# Nanobody mutations against an ArsR family regulator

The target was an ArsR family transcriptional regulator from Actinomycetes, possibly a single domain of the protein. All structures and binding outcomes here were computed, and none came from an assay.

Target sequence: MAPVADLHTVLQALADPVRLEMVRRLAAGGDGPVRCSALYDGVSKSTASHHFKTLREAGITRRSYVDGVVHHTLRRDELEEALPGVVTSIVTALD

Starting nanobody (VHH): QVQLVESGGGSVQAGGSLRLSCAASGVESIIFLMGWFRQAPGKQREFVAAILWDGDTTYYADSVKGRFTITRDNAKNTMYLQMDSLKPEDTAVYYCNAFAFDASRRFDFYWGQGTQVTVSS

Modelled complex:
């Protein structure tokens, strides 16, 4: 599992509208894993997969499997520890 | 579009001080983060400091902690970098950057053209 990236890398990962919406939906939910298909629309599955890879490599999300189905989780505590206020401020602006 | 203009660069002796400014124009909403990067000849651009829009949450590279202070004035959309106790290794082009919403509700990065800081021993 990749460490949380530096400030600029995390912000670059959040600069894409599809990735930003994925993170917004994760932030709006509880702390548990969220099914991959619930986190996007309007793009192909392969496009969404590339976006999730970008988020994972920046250390923003982690991937897991629940009953064989891909799920994603926002690494809230790790993000807040490494980059206080960054992800929370960005998500709040989307409301 | 957000446009960033740096000022305040120049030459000083080691131990001296400079204050950099970065003014943002074309802002339609909030600039969530403003910051500084620097690039010395032959090196990669490196992070120096950043400040969130709350004016209180700041980040500093270890190499500048205790010597540099970043502040911002949201009414003017202007950020400042007070650089004290300057060392020759601080010599670089300093770039202002901002992370902001555009009109299409997308975040984007904006960069200034850079300002030269030269510190002589």
């Amino acid at each position: 599992m990749a460490p949380v990236a530096d400030l600029h890398t995390v912000l670059q990962a959040l600069a894409d509208p599809v990735r930003l919406e994925m993170v917004r939906r994760l932030a709006a939910g509880g702390d548990g894993p969220v099914r991959c298909s619930a986190l996007y629309d309007g793009v192909s599955k392969s496009t969404a997969s590339h976006h999730f890879k970008t988020l994972r490599e920046a250390g923003i999300t982690r991937r897991s499997y629940v009953d064989g189905v891909v799920h994603h989780t926002l690494r809230r505590d790790e993000l807040e520890e490494a980059l206080p206020g960054v992800v929370t401020s960005i998500v709040t602006a989307l409301d | 579009q957000v446009q960033l203009v740096e000022s305040g660069g120049g030459s000083v002796q080691a131990g001296g001080s400079l204050r950099l400014s970065c003014a943002a124009s074309g802002v339609e909403s909030i600039i969530f983060l403003m910051g500084w990067f620097r690039q010395a000849p032959g090196k990669q651009r490196e992070f120096v400091a950043a400040i969130l829009w709350d004016g209180d949450t700041t980040y500093y590279a270890d190499s500048v902690k205790g010597r540099f202070t970043i502040t911002r004035d949201n009414a003017k959309n202007t950020m400042y970098l007070q650089m004290d106790s300057l060392k020759p290794e601080d010599t670089a082009v300093y770039y202002c950057n901002a992370f902001a919403f555009d009109a299409s509700r997308r975040f984007d990065f904006y960069w200034g053209q850079g300002t030269q800081v030269t510190v002589s021993s």

Residues are numbered sequentially along each chain, without an antibody numbering scheme.

The starting design covered a largely hydrophobic surface. The binder's Leu33 (CDR1), Phe37 and Phe47 (framework), and Phe99 and Phe109 (CDR3) gathered around the target helix bearing Leu7, His8, Leu11 and Gln12. In CDR2, Leu52 and Tyr59 met the target's Leu83–Val86 stretch. The binder's Phe32, Phe101 and Phe107 reached a second helix, at Ala93, Leu94 and Ile90 respectively.

## Trial 1: Phe101→Leu

Phe101, in the binder's CDR3, had rested against the target's Leu94. With leucine there, predicted binding was stronger, and the mutation was kept.

Leu101 made no lasting contact, but the binder's Phe32 moved from target Ala93 to Leu11, Val86 and Ile90. The smaller side chain may have let its neighbours settle better.

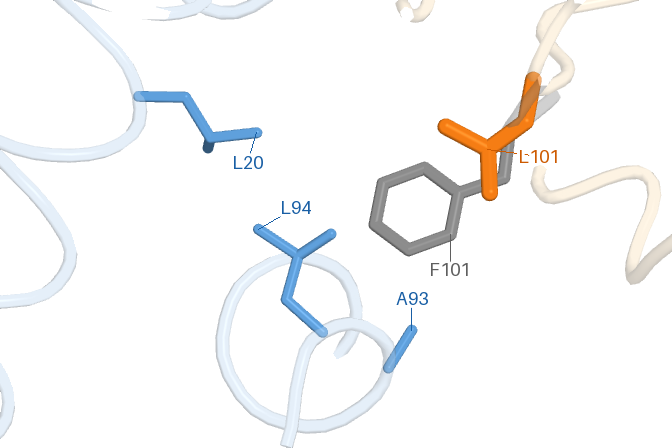
Phe101→Leu near target Leu20, Ala93 and Leu94, with the old side chain gray, the new one orange and target residues blue. In every panel, a dashed line is a polar contact in that particular model; the text follows the consensus of the predictions, so the two can differ.

## Trial 2: Phe109→Glu

The ring of CDR3's Phe109 had covered target His8, Leu11 and Gln12. The modelled interaction got stronger, and Glu109 joined Leu101 in the best design so far.

Glu109 hydrogen-bonded to Gln12, while the binder's Phe99 spread onto His8 and Gln12. A polar partner probably suited this polar part of the helix.

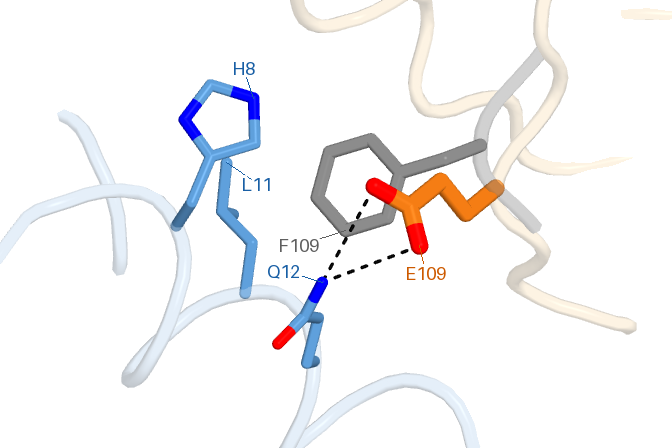
Phe109→Glu beside target His8, Leu11 and Gln12.

## Trial 3: Gly55→Thr

Gly55, in CDR2, had no persistent contact with the target. Threonine left predicted binding about the same and was not kept.

Thr55 grazed target Ser89, and the binder's Asp54 gained a hydrogen bond to that serine, but its Tyr59 lost contact with target Val86. These changes may have cancelled out.

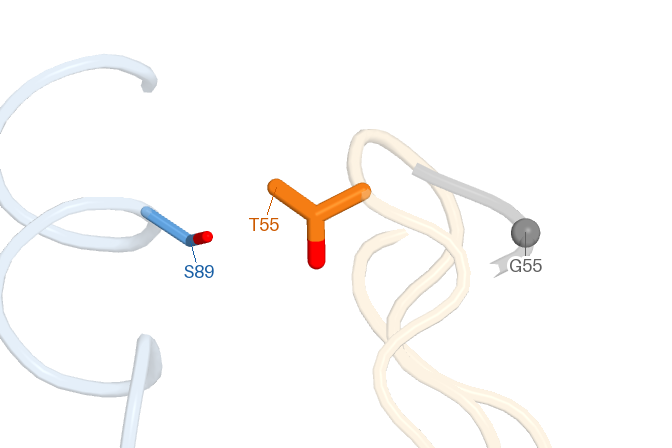
Gly55→Thr near target Ser89, with the old binder laid onto the new pose.

## Trial 4: Leu33→Ala/Phe99→Glu/Arg105→Lys

The binder's Leu33 had touched target Leu7 and Leu11, and its Phe99 had covered His8, Leu11, Gln12 and Ala15. Arg105, in CDR3, had lain against target Leu94 and hydrogen-bonded to its backbone. The variant underperformed badly in silico and was dropped.

It could not be placed reliably on the target. Losing hydrophobic cover over Leu11 was a plausible cause, though no single mutation could be blamed.

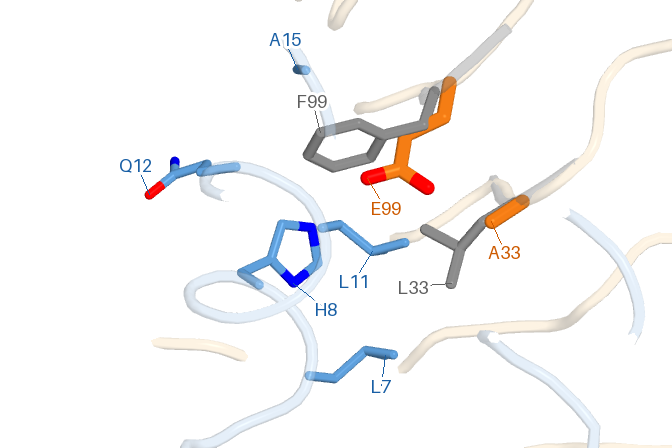
Phe99→Glu and Leu33→Ala, laid onto the earlier design's pose, near target Leu7, His8, Leu11, Gln12 and Ala15.

## Trial 5: Tyr59→Asp

The binder's Tyr59 had nestled among target Leu7, Leu83, Pro84 and Val86, with a hydrogen bond to the Pro84 backbone. Aspartate was predicted to weaken binding greatly, so tyrosine stayed.

Asp59 held no stable contact, and the binder's Phe47 and Leu52 lost target Leu7 and Gly85, respectively. A short, charged side chain probably could not fill this nonpolar space.

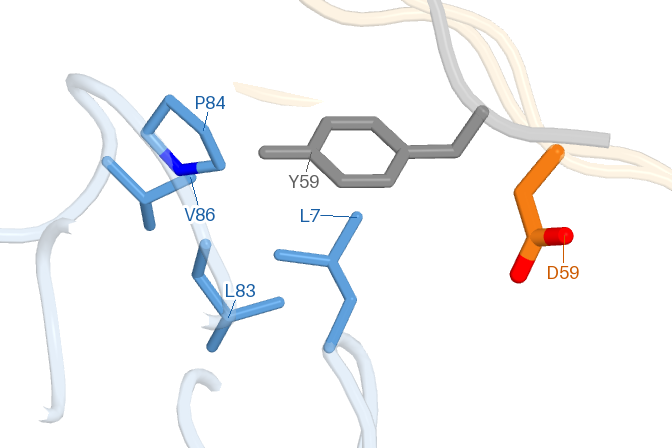
Tyr59→Asp with target Leu7, Leu83, Pro84 and Val86.

## Trial 6: Tyr59→Arg

Arginine next replaced the same CDR2 tyrosine, which had bridged target Leu7 and the loop around Pro84. Predicted binding was much weaker, and the mutation was discarded.

Arg59 reached only Leu7, and the binder's Leu52 came away from target Gly85 and Val86. Length and positive charge seemed no substitute for a flat ring and a hydroxyl.

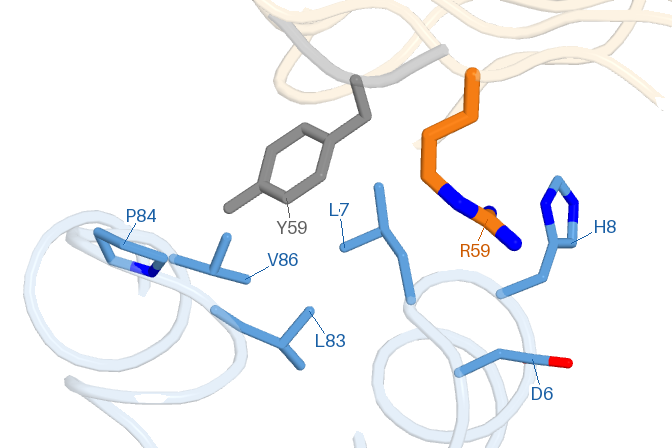
Tyr59→Arg with target Asp6, Leu7, His8, Leu83, Pro84 and Val86.

## Trial 7: Ser29→Gly

Ser29, in CDR1, had sat clear of the target. The modelled interaction was essentially unchanged, and serine was retained.

Gly29 made no contact either, which probably explained the indifference.

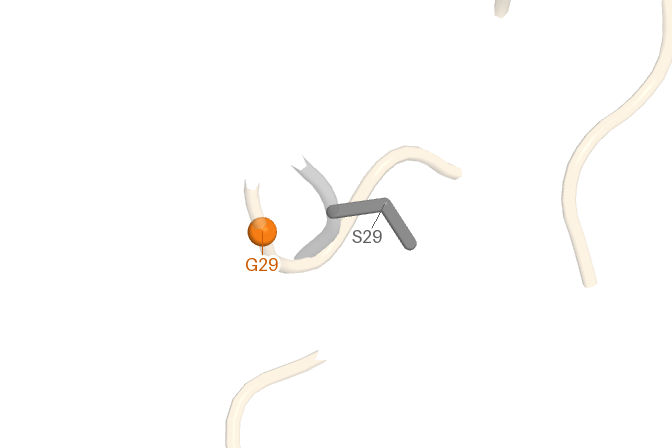
Ser29→Gly, with no target residue close enough to be drawn.

## Trial 8: Leu33→Asp

Leu33, in CDR1, had leaned on target Leu7 and Leu11. Aspartate was expected to hurt severely and was rejected.

No dependable binding arrangement emerged. Burying a carboxylate against leucines would strip away its water without offering a polar partner, a likely reason.

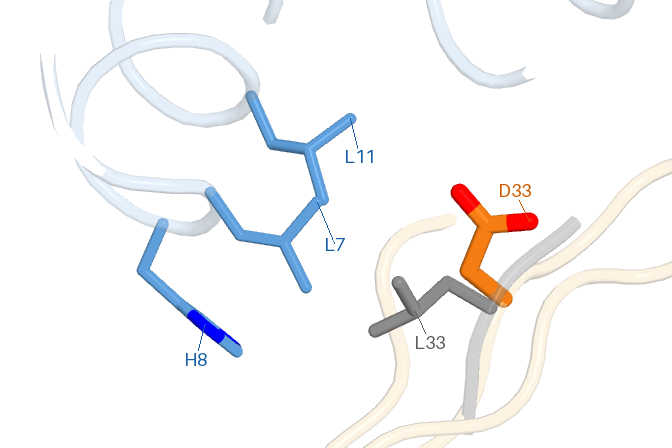
Leu33→Asp, laid onto the earlier design's pose, near target Leu7, His8 and Leu11.

## Trial 9: Asp108→Pro

CDR3's Asp108 had only brushed target Ala15. With proline, the modelled interaction got weaker, so the best design so far stood.

Pro108 made no regular contact, and the binder's Tyr59 lost its packing against target Pro84. The contacts explained little, though proline may have constrained the CDR3 backbone unfavorably.

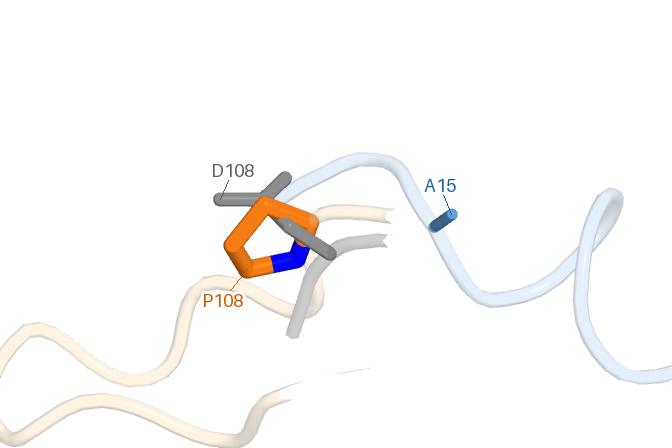
Asp108→Pro near target Ala15.

## Trial 10: Tyr59→Glu

Glutamate took the place of the binder's Tyr59, removing the ring from target Leu7, Leu83, Pro84 and Val86. This variant underperformed by a wide margin in silico and was set aside.

Glu59 just skimmed Leu7, and the binder's Phe47 and Leu52 lost the same contacts as with aspartate. Extra reach apparently could not make a charge suit this site.

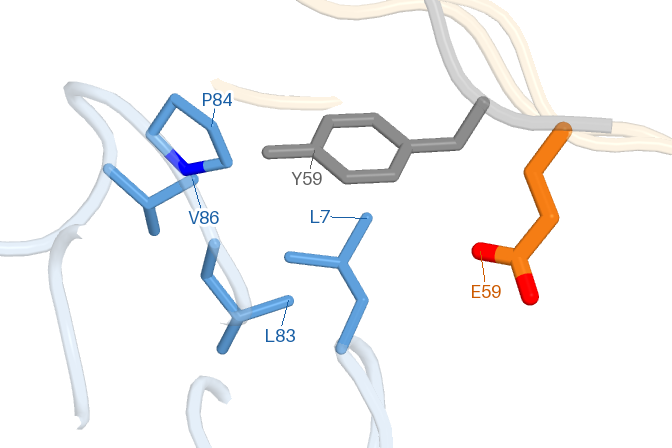
Tyr59→Glu with target Leu7, Leu83, Pro84 and Val86.

## Trial 11: Leu33→Glu

The binder's Leu33, partner to target Leu7 and Leu11, became glutamate. Predicted binding was far weaker, and leucine remained.

Again the complex had no trustworthy pose. Alongside the aspartate result, this suggested that the position needed a hydrophobic side chain.

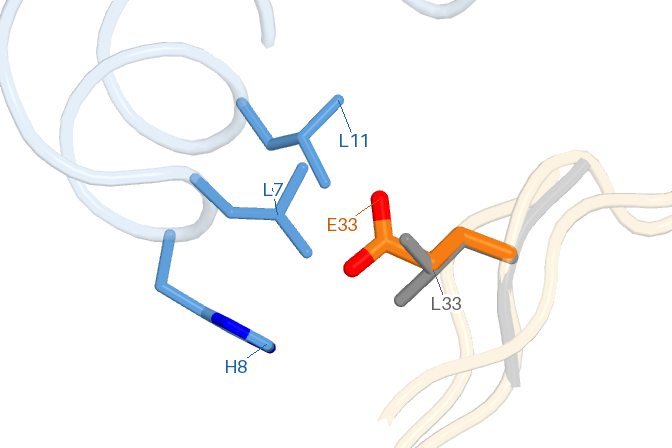
Leu33→Glu, laid onto the earlier design's pose, near target Leu7, His8 and Leu11.

## Trial 12: Tyr59→Pro/Phe107→Met/Asp108→Gly

The binder's Tyr59 had spanned target Leu7 and Leu83, Pro84 and Val86. In CDR3, Phe107 had contacted target Leu11, Leu14, Ala15 and Ile90, while Asp108 had grazed Ala15. Together the mutations were predicted to weaken binding sharply, and none was kept.

Met107 preserved the ring's contacts except Leu11, Gly108 had no steady partner, and Pro59 scarcely reached Leu7. Earlier trials made the missing tyrosine the main suspect, but this one did not isolate it.

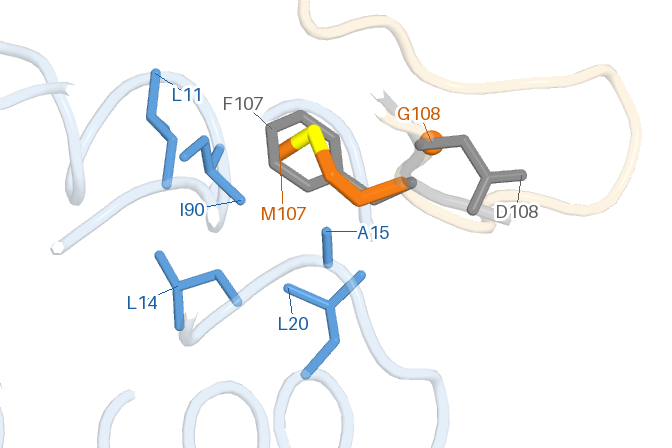
Phe107→Met and Asp108→Gly near target Leu11, Leu14, Ala15, Leu20 and Ile90.

## Trial 13: Phe99→Ile

Phe99, in CDR3, had stretched across target His8, Leu11, Gln12 and Ala15. The modelled interaction got much weaker, so phenylalanine stayed.

Ile99 kept only Leu11, and the binder's Phe107 lost target Ile90. New contacts from the binder's Trp53 and Arg106 did not compensate. Hydrophobicity alone seemed insufficient where a broad ring had covered the helix.

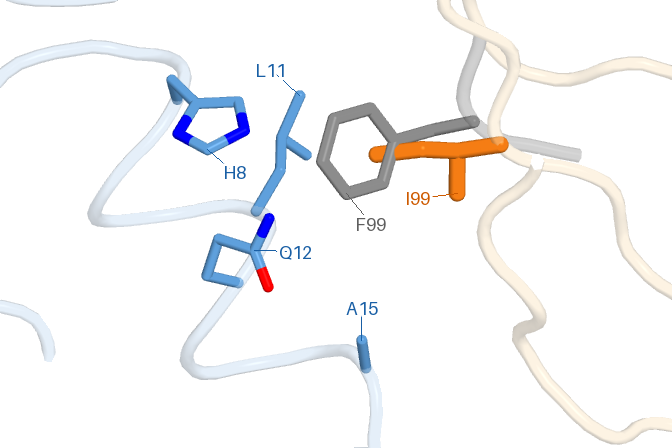
Phe99→Ile against target His8, Leu11, Gln12 and Ala15.

## Trial 14: Leu52→Phe/Phe107→Tyr/Asp108→Asn

The binder's Leu52 had fitted against target Gly85 and Val86, its Phe107 against Leu11, Leu14, Ala15 and Ile90, and its Asp108 lightly against Ala15. The combination was expected to hurt greatly and was abandoned.

Its placement on the target was uncertain. Crowding at position 52 or a buried hydroxyl at 107 could have contributed, but the effects could not be separated.

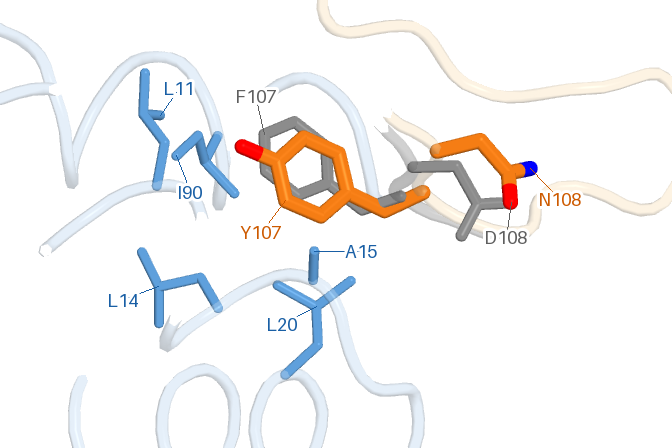
Phe107→Tyr and Asp108→Asn near target Leu11, Leu14, Ala15, Leu20 and Ile90.

## Trial 15: Leu52→Tyr

Here CDR2's Leu52, which had lain on target Gly85 and Val86, was changed alone. Predicted binding fell steeply, and the mutation was not adopted.

Tyr52 contacted Val86 and hydrogen-bonded to target Ser89 and the Gly85 and Val86 backbone. However, the binder's Tyr59 lost target Leu83 and its hydrogen bond to Pro84, and Phe47 lost Leu7. The larger ring probably displaced contacts worth more than those it added.

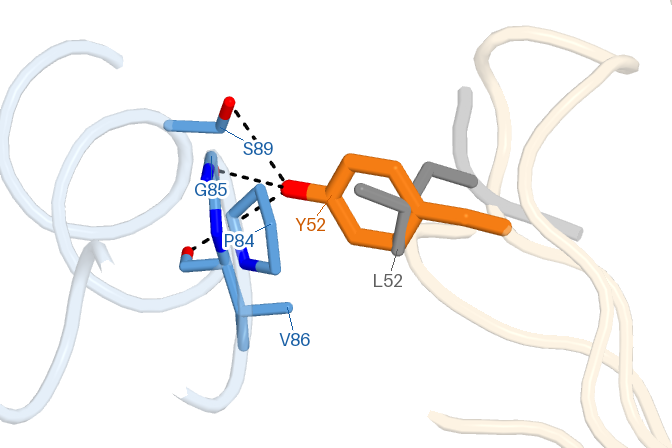
Leu52→Tyr with target Pro84, Gly85, Val86 and Ser89.

## Trial 16: Phe32→Ile/Phe107→Leu/Asp108→Lys

In the best design so far, CDR1's Phe32 had touched target Ser89, Ile90 and Ala93. CDR3's Phe107 had met Leu11, Leu14, Ala15 and Ile90, with Asp108 at the fringe of Ala15. The variant strongly outperformed that design in silico, and all three mutations were kept.

Ile32 retained Ser89 and Ile90, Leu107 retained Leu14 and Ala15, and Lys108 made no sustained contact. The binder's Arg106 gained contact with target Pro17, while Arg105 lost its hydrogen bond to Leu94. Smaller aliphatic side chains may have fitted better, but the contacts did not clearly explain the gain, and no mutation could be credited alone.

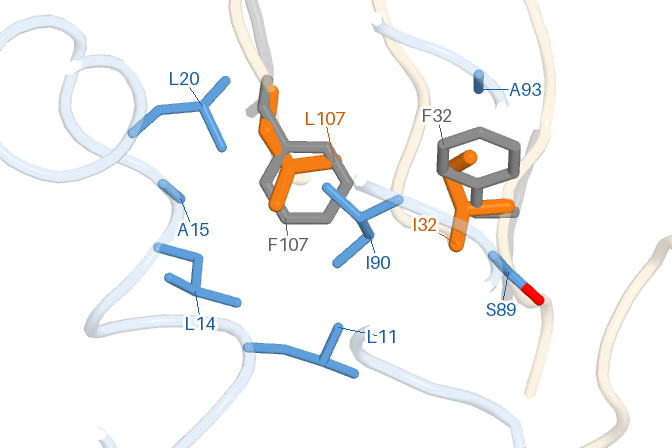
Phe107→Leu and Phe32→Ile with target Leu11, Leu14, Ala15, Leu20, Ser89, Ile90 and Ala93.

## The final design

The best design overall carried Phe32→Ile/Phe101→Leu/Phe107→Leu/Asp108→Lys/Phe109→Glu. Its predicted binding was far stronger than the starting design's, with a confidently modelled interface. Leu101 now lay against target Ala93 and Leu94, and Glu109 hydrogen-bonded to both His8 and Gln12.

Final sequence: QVQLVESGGGSVQAGGSLRLSCAASGVESIIILMGWFRQAPGKQREFVAAILWDGDTTYYADSVKGRFTITRDNAKNTMYLQMDSLKPEDTAVYYCNAFALDASRRLKEYWGQGTQVTVSS

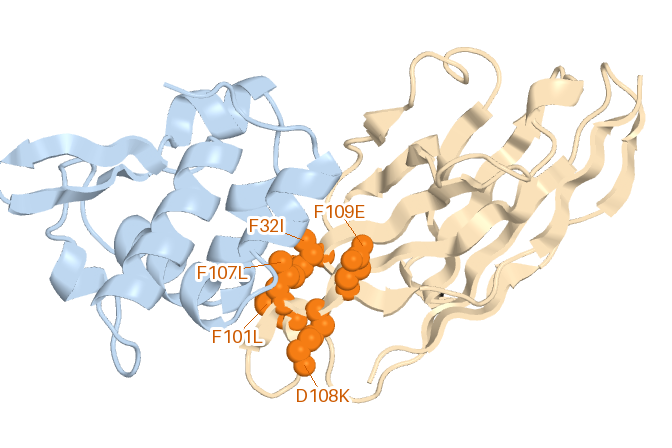
The final complex, with the target pale blue, the binder pale orange and side chains that differ from the start as orange spheres.

## What this target wants from a binder

The predictions favored a hydrophobic core built on three binder residues: Leu33 against target Leu7 and Leu11, Phe99 across His8, Leu11 and Gln12, and Tyr59 between Leu7 and the Pro84 loop, hydrogen-bonding to its backbone. Framework Phe37 and Phe47 flanked this core, untested by mutation.

Around it, they favored medium-sized aliphatic side chains at binder positions 52 and 101, and at 32 and 107 as part of a set with Lys108. Glutamate at 109 suited the target's polar His8 and Gln12.

They disfavored acidic residues at binder position 33, either charge at 59, isoleucine in place of the ring at 99, a bulky aromatic at 52 and proline at 108. New hydrogen bonds were not expected to help when they came at the cost of established contacts.